The target is a resolvase/invertase-type recombinase catalytic domain-containing protein from Pseudomonas.

Target sequence: MTIFAYVRATATHPSGDAQRNEIAAAHRVERWFKDVELGESTSILELPGFSELFKLARKGDTVIVYANECLGSSVRAFLQALEALQKRGVQVMSVQGGDLSAFGRQVFRTLNSIARLRDTVRGAR

Starting nanobody, numbered sequentially: QVQLVESGGGLVQAGGTLKLSCAASGSISSLNAMAWYRQAPGKQRELVASIYKDGDTYYADSVKGRFTISKDNAENTLYLRMNSLKPEDTAVYYCKAFRFVGGRLLQYWGQGTQVTVSS

A model of the two together, with the target as the first chain:
Amino acid sequence: MTIFAYVRATATHPSGDAQRNEIAAAHRVERWFKDVELGESTSILELPGFSELFKLARKGDTVIVYANECLGSSVRAFLQALEALQKRGVQVMSVQGGDLSAFGRQVFRTLNSIARLRDTVRGAR
Amino acid sequence: QVQLVESGGGLVQAGGTLKLSCAASGSISSLNAMAWYRQAPGKQRELVASIYKDGDTYYADSVKGRFTISKDNAENTLYLRMNSLKPEDTAVYYCKAFRFVGGRLLQYWGQGTQVTVSS
């Protein structure tokens, strides 16, 4: 079981060094990965740091981030990143937000229910 | 709730040694981690060292090899032994504790102790 940390440095606070320090203070991180985001629409799976982390992370591993926006600057991007890690059985933890895997399971259940409702309405037409 | 009280700060000459203590109001053996931070005048607060539940440690590059973090679970006390002190180590030093409860990482701060290193 490996504990990874992912740092996403942006022009906004906190800095990448501050994120690293806050993660390291609380969690025994074994491997660190970092990206510098220049645009809000860039897929995290295309970023070199996250891509390398994603190639290595396996079921039972944990990924620590400072905050939710480290996984994506939009709700769609964040949920896509979270879903990709969850499909591998990787637990996701946030220093600020706590257990993001539990949060993601609840959100995906809700979205699936909405999608099924939409299909039922369309089918009745 | 965990209360933390630091002690052991003071004035010391460069090259000197100090040992900081942080007494906790409750058991520290169940905490996820404990850490020392410092804040120099005009600077942001920075991590100095951490000790995790399993006893492993982490050090900032600026203090590696000079500072030693340790804890005593029986006395519920965190320590920082600072050797080869430099004027740039002058700061208020803060104790911090981390507790994981119900999927949340609760964080507790001490009030700080002043360390001043004269040239």

All structures and binding outcomes here are computed predictions, not experimental measurements.

## Round 1: Asp54Thr, Phe98Arg

The Asp54Thr/Phe98Arg variant is predicted to bind far worse than the starting nanobody, our initial template. In the template, Asp54 in CDR2 forms a salt bridge with target Arg28, and Phe98 in CDR3 covers Ala25 and Ala26 on a target helix. The variant has no reliable placement. Those small nonpolar alanines probably suit a ring better than a charge, though either substitution could be responsible.

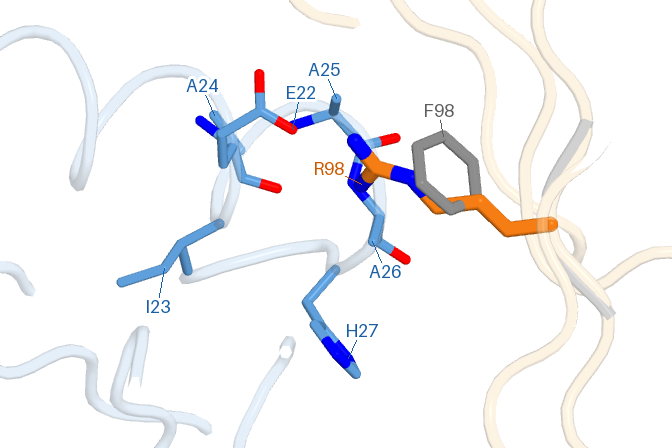
Phe98Arg overlaid on the template pose near target Ala25 and Ala26, with the old side chain gray, the new one orange and target residues blue. In every panel, a dashed line is a polar contact in that particular model; a bond that most other predictions lack is treated as absent in the text.

## Round 2: Tyr52Ser, Asp54Glu, Asp56Trp, Tyr58Trp

Together, Tyr52Ser, Asp54Glu, Asp56Trp and Tyr58Trp are expected to make binding far less tight. In the template's CDR2, Tyr52 hydrogen-bonds to the backbone of target Ala24 and His27, both aspartates pair with target Arg28, and Tyr58 rests on target Ala24. No convincing complex emerges, perhaps because serine cannot match tyrosine's reach and Trp56 removes a complementary charge.

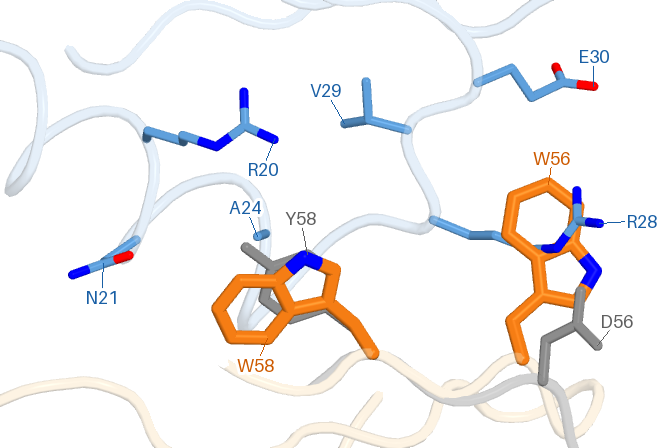
Asp56Trp and Tyr58Trp overlaid on the template pose near target Ala24 and Arg28.

## Round 3: Tyr52Leu, Tyr58Trp

The model suggests that Tyr52Leu with Tyr58Trp lowers affinity. Both tyrosines originally meet target Ala24, but the nanobody now sits differently: Leu52 lies against target Ala115, and Trp58 grazes target Ile114 and Arg116. Leucine cannot supply Tyr52's hydrogen bonds, which may contribute to the move.

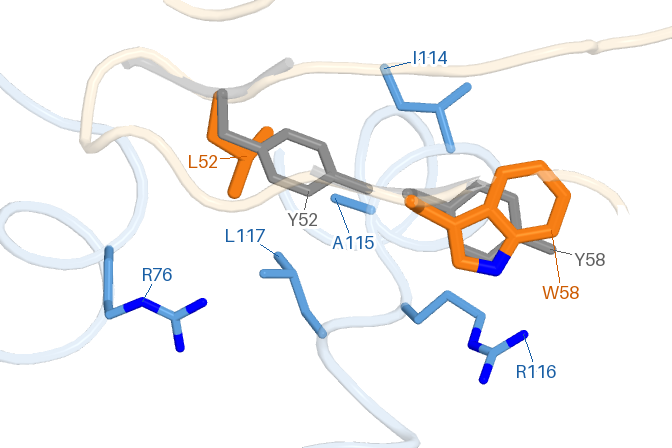
Tyr52Leu and Tyr58Trp near target Ile114, Ala115 and Arg116, with the template overlaid on the new pose.

## Round 4: Tyr52Glu, Asp56Tyr

Tyr52Glu with Asp56Tyr is flagged for a predicted affinity loss. Both positions leave target Arg28 for target Arg76, where Glu52 forms a salt bridge and Tyr56 rests alongside. These contacts belong to a different pose and apparently do not repay those given up.

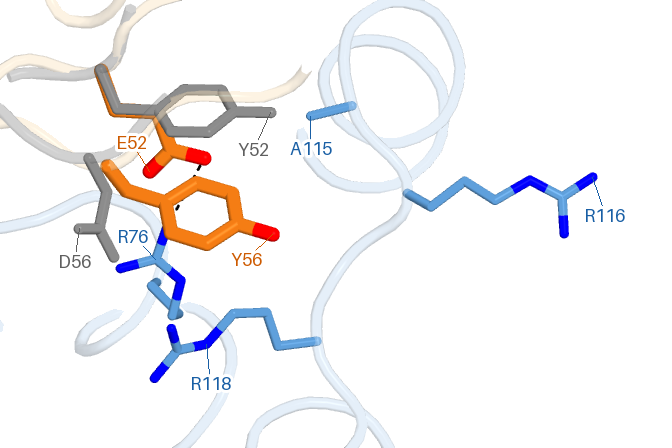
Tyr52Glu and Asp56Tyr near target Arg76, with the template overlaid on the new pose.

## Round 5: Tyr52Phe, Phe100Met

Introducing Tyr52Phe and Phe100Met sharply decreases predicted affinity. Position 52 loses the hydroxyl that bonds to the target backbone, and position 100 in CDR3 loses the ring lying against target Met93. Both changes look conservative, yet together they leave the binding geometry uncertain.

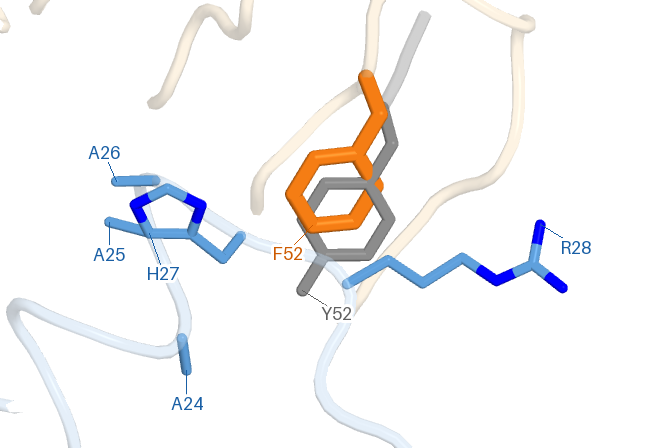
Tyr52Phe near target Ala24, His27 and Arg28.

## Round 6: Ser50Asn, Tyr58Phe

The Ser50Asn/Tyr58Phe variant is modelled as a severely compromised binder. The template's Ser50, in CDR2, fits against target Ala25 and hydrogen-bonds to its backbone, while Tyr58 covers target Ala24. The variant finds no dependable pose. Asparagine may be too large so near the helix, although Tyr58's lost hydroxyl could also matter.

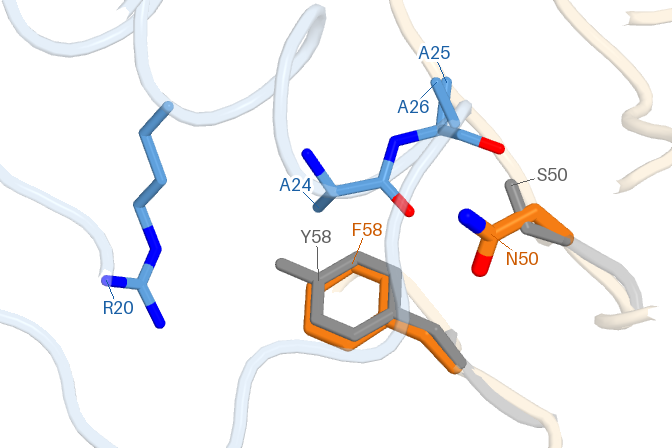
Ser50Asn and Tyr58Phe overlaid on the template pose near target Ala24 and Ala25.

## Round 7: Ala35Pro, Phe100Arg

The Ala35Pro/Phe100Arg variant is predicted to bind better and becomes the template. In CDR1, Ala35 hardly reaches target Ala25, whereas Pro35 sits against it, plausibly filling a small nonpolar gap. Arg100 keeps the contact with target Met93, and binder Asn32 gains a hydrogen bond to the backbone of target Ala26. Neither substitution can be credited alone.

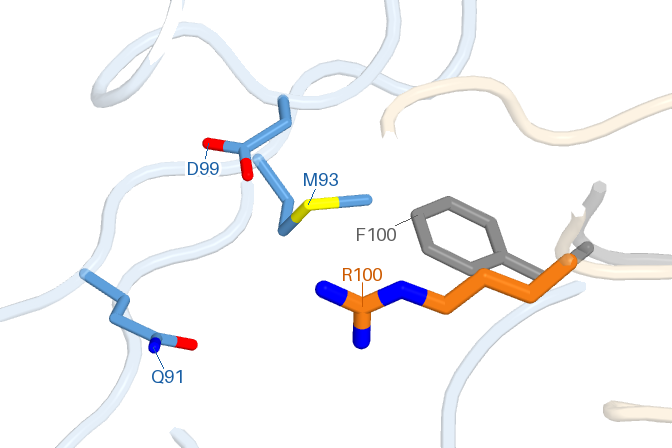
Phe100Arg near target Met93 and Asp99.

## Round 8: Tyr52Phe, Arg100Gln

With Tyr52Phe and Arg100Gln, the nanobody is expected to bind less tightly than the new template. Phe52 still lies against target His27 and Arg28 but lacks tyrosine's hydrogen bonds. Gln100 only brushes target Met93, and binder Asn32 loses its bond too. Both pairings containing Tyr52Phe fare poorly, suggesting that the hydroxyl matters.

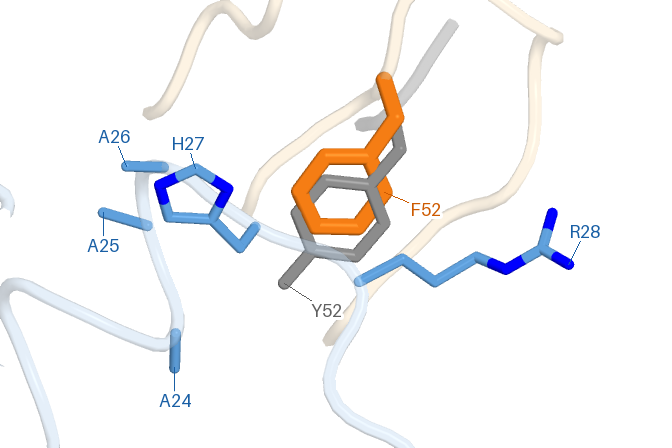
Tyr52Phe near target Ala26, His27 and Arg28.

## Round 9: Ser50Met, Tyr58Glu

The model suggests that Ser50Met with Tyr58Glu leaves affinity far lower, with no clear docking arrangement. Methionine adds bulk and cannot reproduce serine's bond to target Ala25, while glutamate replaces the ring on target Ala24 with a charge. Both seem ill suited to a close fit against alanines.

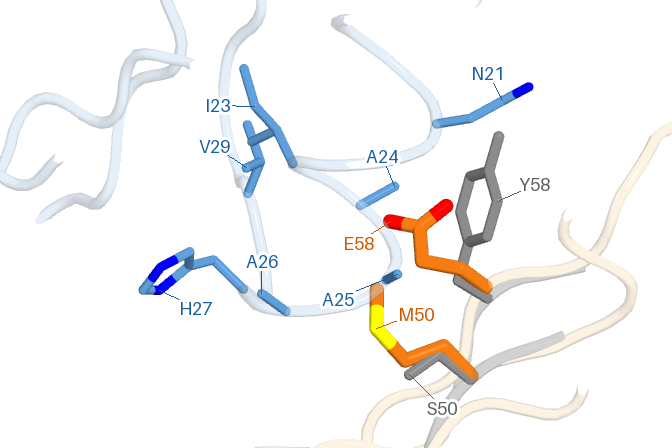
Ser50Met and Tyr58Glu overlaid on the template pose near target Ala24 and Ala25.

## Round 10: Asn32Thr, Gly103Lys

Asn32Thr with Gly103Lys registers as roughly neutral for predicted affinity, so the template stays. Thr32 loses the hydrogen bond to target Ala26. In CDR3, Lys103 keeps glycine's backbone bond to target Asp99 and also leans against that residue, while binder Arg100 gains a salt bridge to it. Gains and losses may cancel.

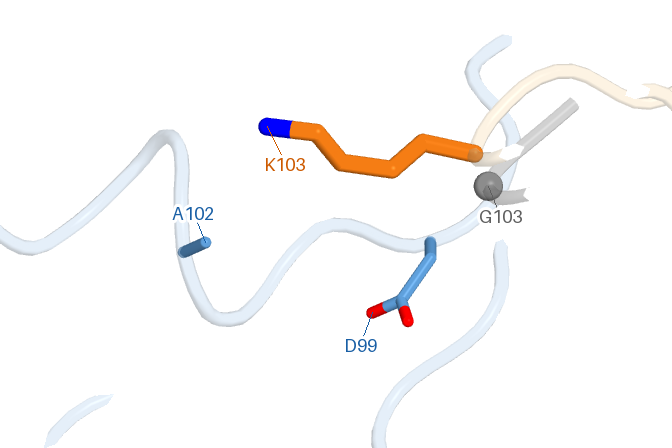
Gly103Lys near target Asp99 and Ala102.

## Round 11: Pro35Arg, Ser50Thr, Asp54Trp, Gly103Lys

Introducing Pro35Arg, Ser50Thr, Asp54Trp and Gly103Lys greatly decreases computed affinity. In the template, Pro35 and Ser50 meet target Ala25, Asp54 pairs with target Arg28, and Gly103 bonds to target Asp99. The variant cannot be placed reliably. Lys103 is tolerated in round 10, so suspicion falls on the others, including possible crowding at target Ala25.

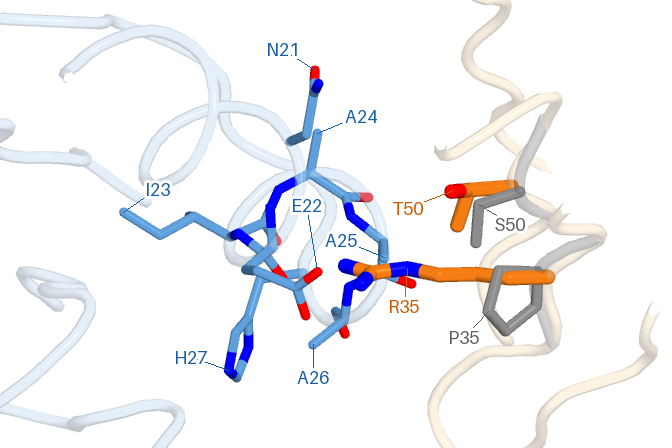
Pro35Arg and Ser50Thr overlaid on the template pose around target Ala25.

## Round 12: Gly103Leu, Gln107His

The Gly103Leu/Gln107His variant is modelled as an improved binder and becomes the template. Leu103 retains the backbone bond to target Asp99 and adds nonpolar contact with target Ala102. Where Gln107 only skims target Val95, His107 rests against it and hydrogen-bonds to its backbone. Binder Leu105 also settles back onto that valine, so a broader CDR3 grip probably explains the gain.

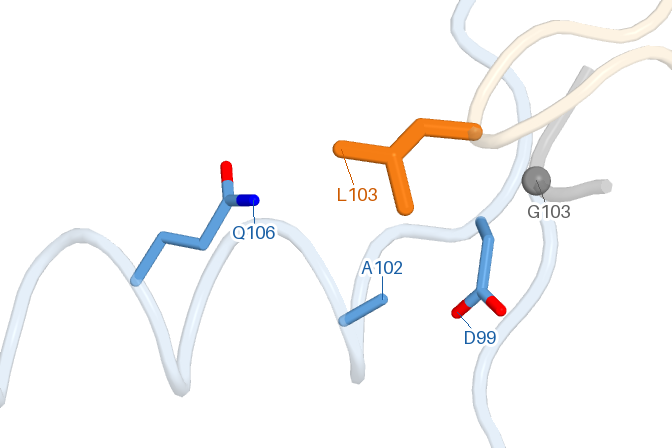
Gly103Leu near target Asp99 and Ala102.

## Round 13: Leu103Gly, Leu105Met

The Leu103Gly/Leu105Met variant is predicted to bind worse. Gly103 keeps the backbone bond but loses target Ala102. Met105 trades leucine's fit on target Val95 for glancing contacts with target His27, Val95 and Gly98. Side-chain packing along CDR3 therefore appears to matter.

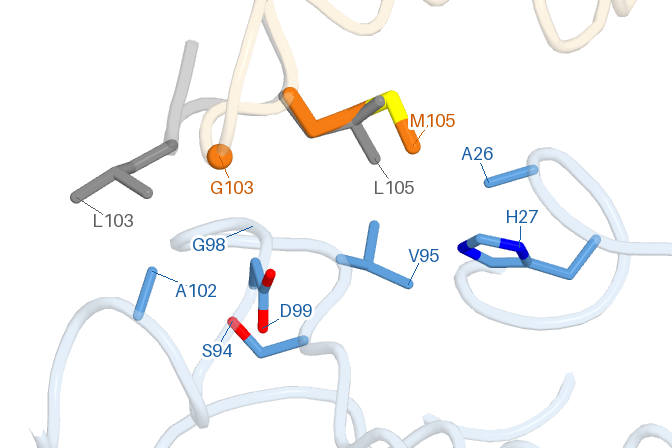
Leu103Gly and Leu105Met near target Val95, Asp99 and Ala102.

## Round 14: Asp54Asn, Arg99Glu, Arg100Phe, Leu103Lys

Together, Asp54Asn, Arg99Glu, Arg100Phe and Leu103Lys are expected to tighten binding, and all enter the template. The restored Phe100 gives up arginine's salt bridge to target Asp99 but covers target His27 and Gly98 as well as Met93. Lys103 takes over that bridge while keeping the backbone bond and the contact with target Ala102. This division of labor may underlie the gain.

Binder position 54 only grazes target Arg28 before and after, and binder position 99 has no lasting target contact, so the contacts do not reveal their roles.

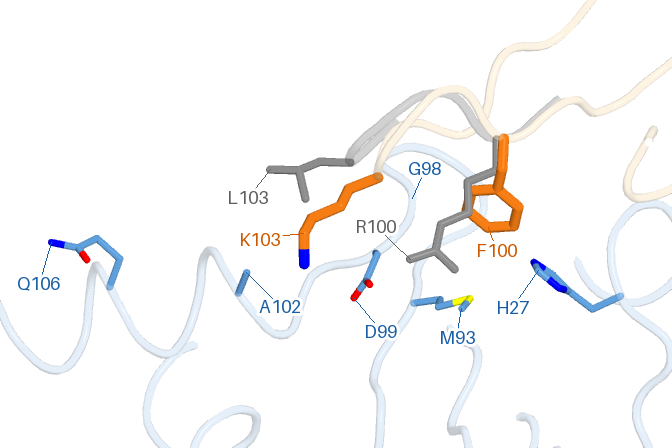
Leu103Lys and Arg100Phe near target His27, Met93 and Asp99.

## Round 15: Pro35Tyr, Ser50Lys, Tyr58Lys, Arg104Leu

The model suggests that Pro35Tyr, Ser50Lys, Tyr58Lys and Arg104Leu leave affinity far lower, without a trustworthy pose. The template's Arg104 scarcely meets target Gly97, whereas the other three positions sit against target Ala24 or Ala25. Added bulk and charge beside those alanines are the likelier problem.

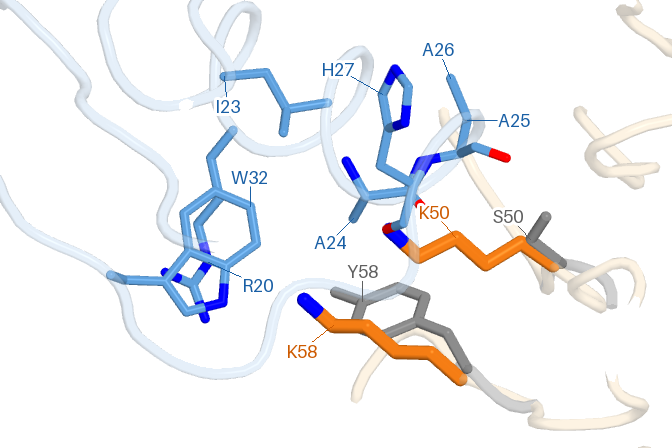
Ser50Lys and Tyr58Lys overlaid on the template pose near target Ala24 and Ala25.

## Round 16: Ala33Tyr, Tyr52His

Ala33Tyr with Tyr52His is flagged for a large predicted affinity loss, and the complex is poorly defined. Ala33 in CDR1 fits against target Ala26, where tyrosine may lack room. Histidine may also be too short to reproduce Tyr52's bonds to target Ala24 and His27.

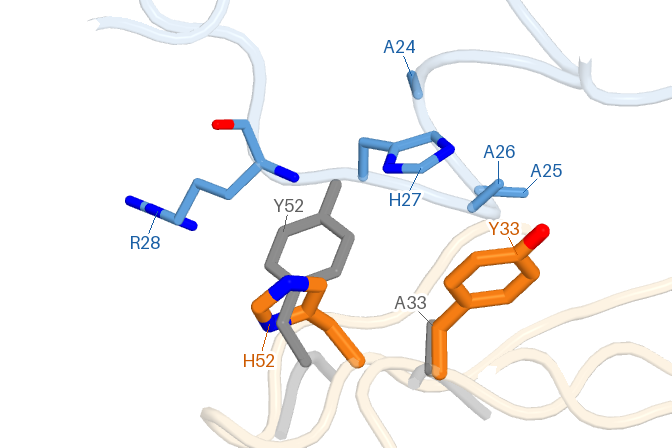
Ala33Tyr and Tyr52His near target Ala24, Ala26 and His27.

## Round 17: Pro35Met, Tyr58Leu, Phe98Met, Lys103Tyr

Introducing Pro35Met, Tyr58Leu, Phe98Met and Lys103Tyr sharply decreases predicted affinity and yields no credible placement. The first three replace rings lying on target Ala24 to Ala26 with more flexible chains, and tyrosine cannot keep lysine's salt bridge to target Asp99. Shape may matter as well as hydrophobicity, but the lost charge confounds that reading.

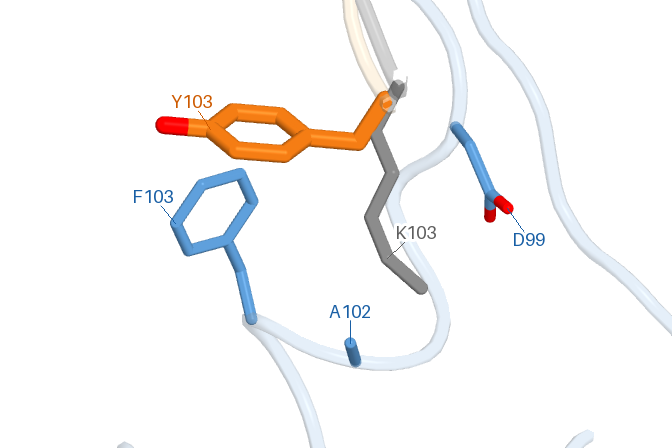
Lys103Tyr overlaid on the template pose near target Asp99 and Ala102.

## What the predictions favor

The best design is the round 14 template, predicted to bind far better than the start. It carries Ala35Pro, Asp54Asn, Arg99Glu, Gly103Lys and Gln107His.

Final sequence: QVQLVESGGGLVQAGGTLKLSCAASGSISSLNAMPWYRQAPGKQRELVASIYKNGDTYYADSVKGRFTISKDNAENTLYLRMNSLKPEDTAVYYCKAFEFVGKRLLHYWGQGTQVTVSS

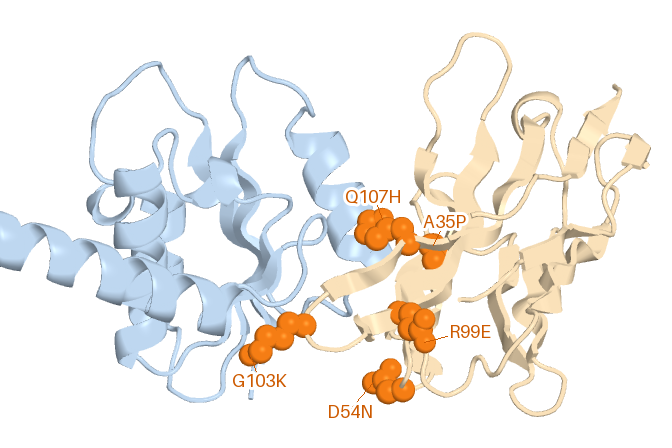
The final complex, with the target pale blue, the binder pale orange and side chains that differ from the start as orange spheres.

The predictions favor a close fit around target Ala24 to Ala26, using the binder's compact Ala33, Pro35 and Ser50 and aromatic Tyr52, Tyr58 and Phe98. Binder Asn32, Ser50 and Tyr52 supply hydrogen bonds to the target backbone, and acidic Asp56 pairs with target Arg28. Binder Tyr37 and Lys96 engage target Glu22, and binder Leu47 lies along the helix, though no round tests these three.

Along CDR3, the favored arrangement places aromatic Phe100 on target Met93, Leu105 and hydrogen-bonding His107 on target Val95, and a long, positive Lys103 beside target Asp99 and Ala102.

The predictions discourage adding large or charged side chains against the alanines, removing Tyr52's hydroxyl, and thinning CDR3's packing. Because every round combines substitutions, each single-position preference remains an inference.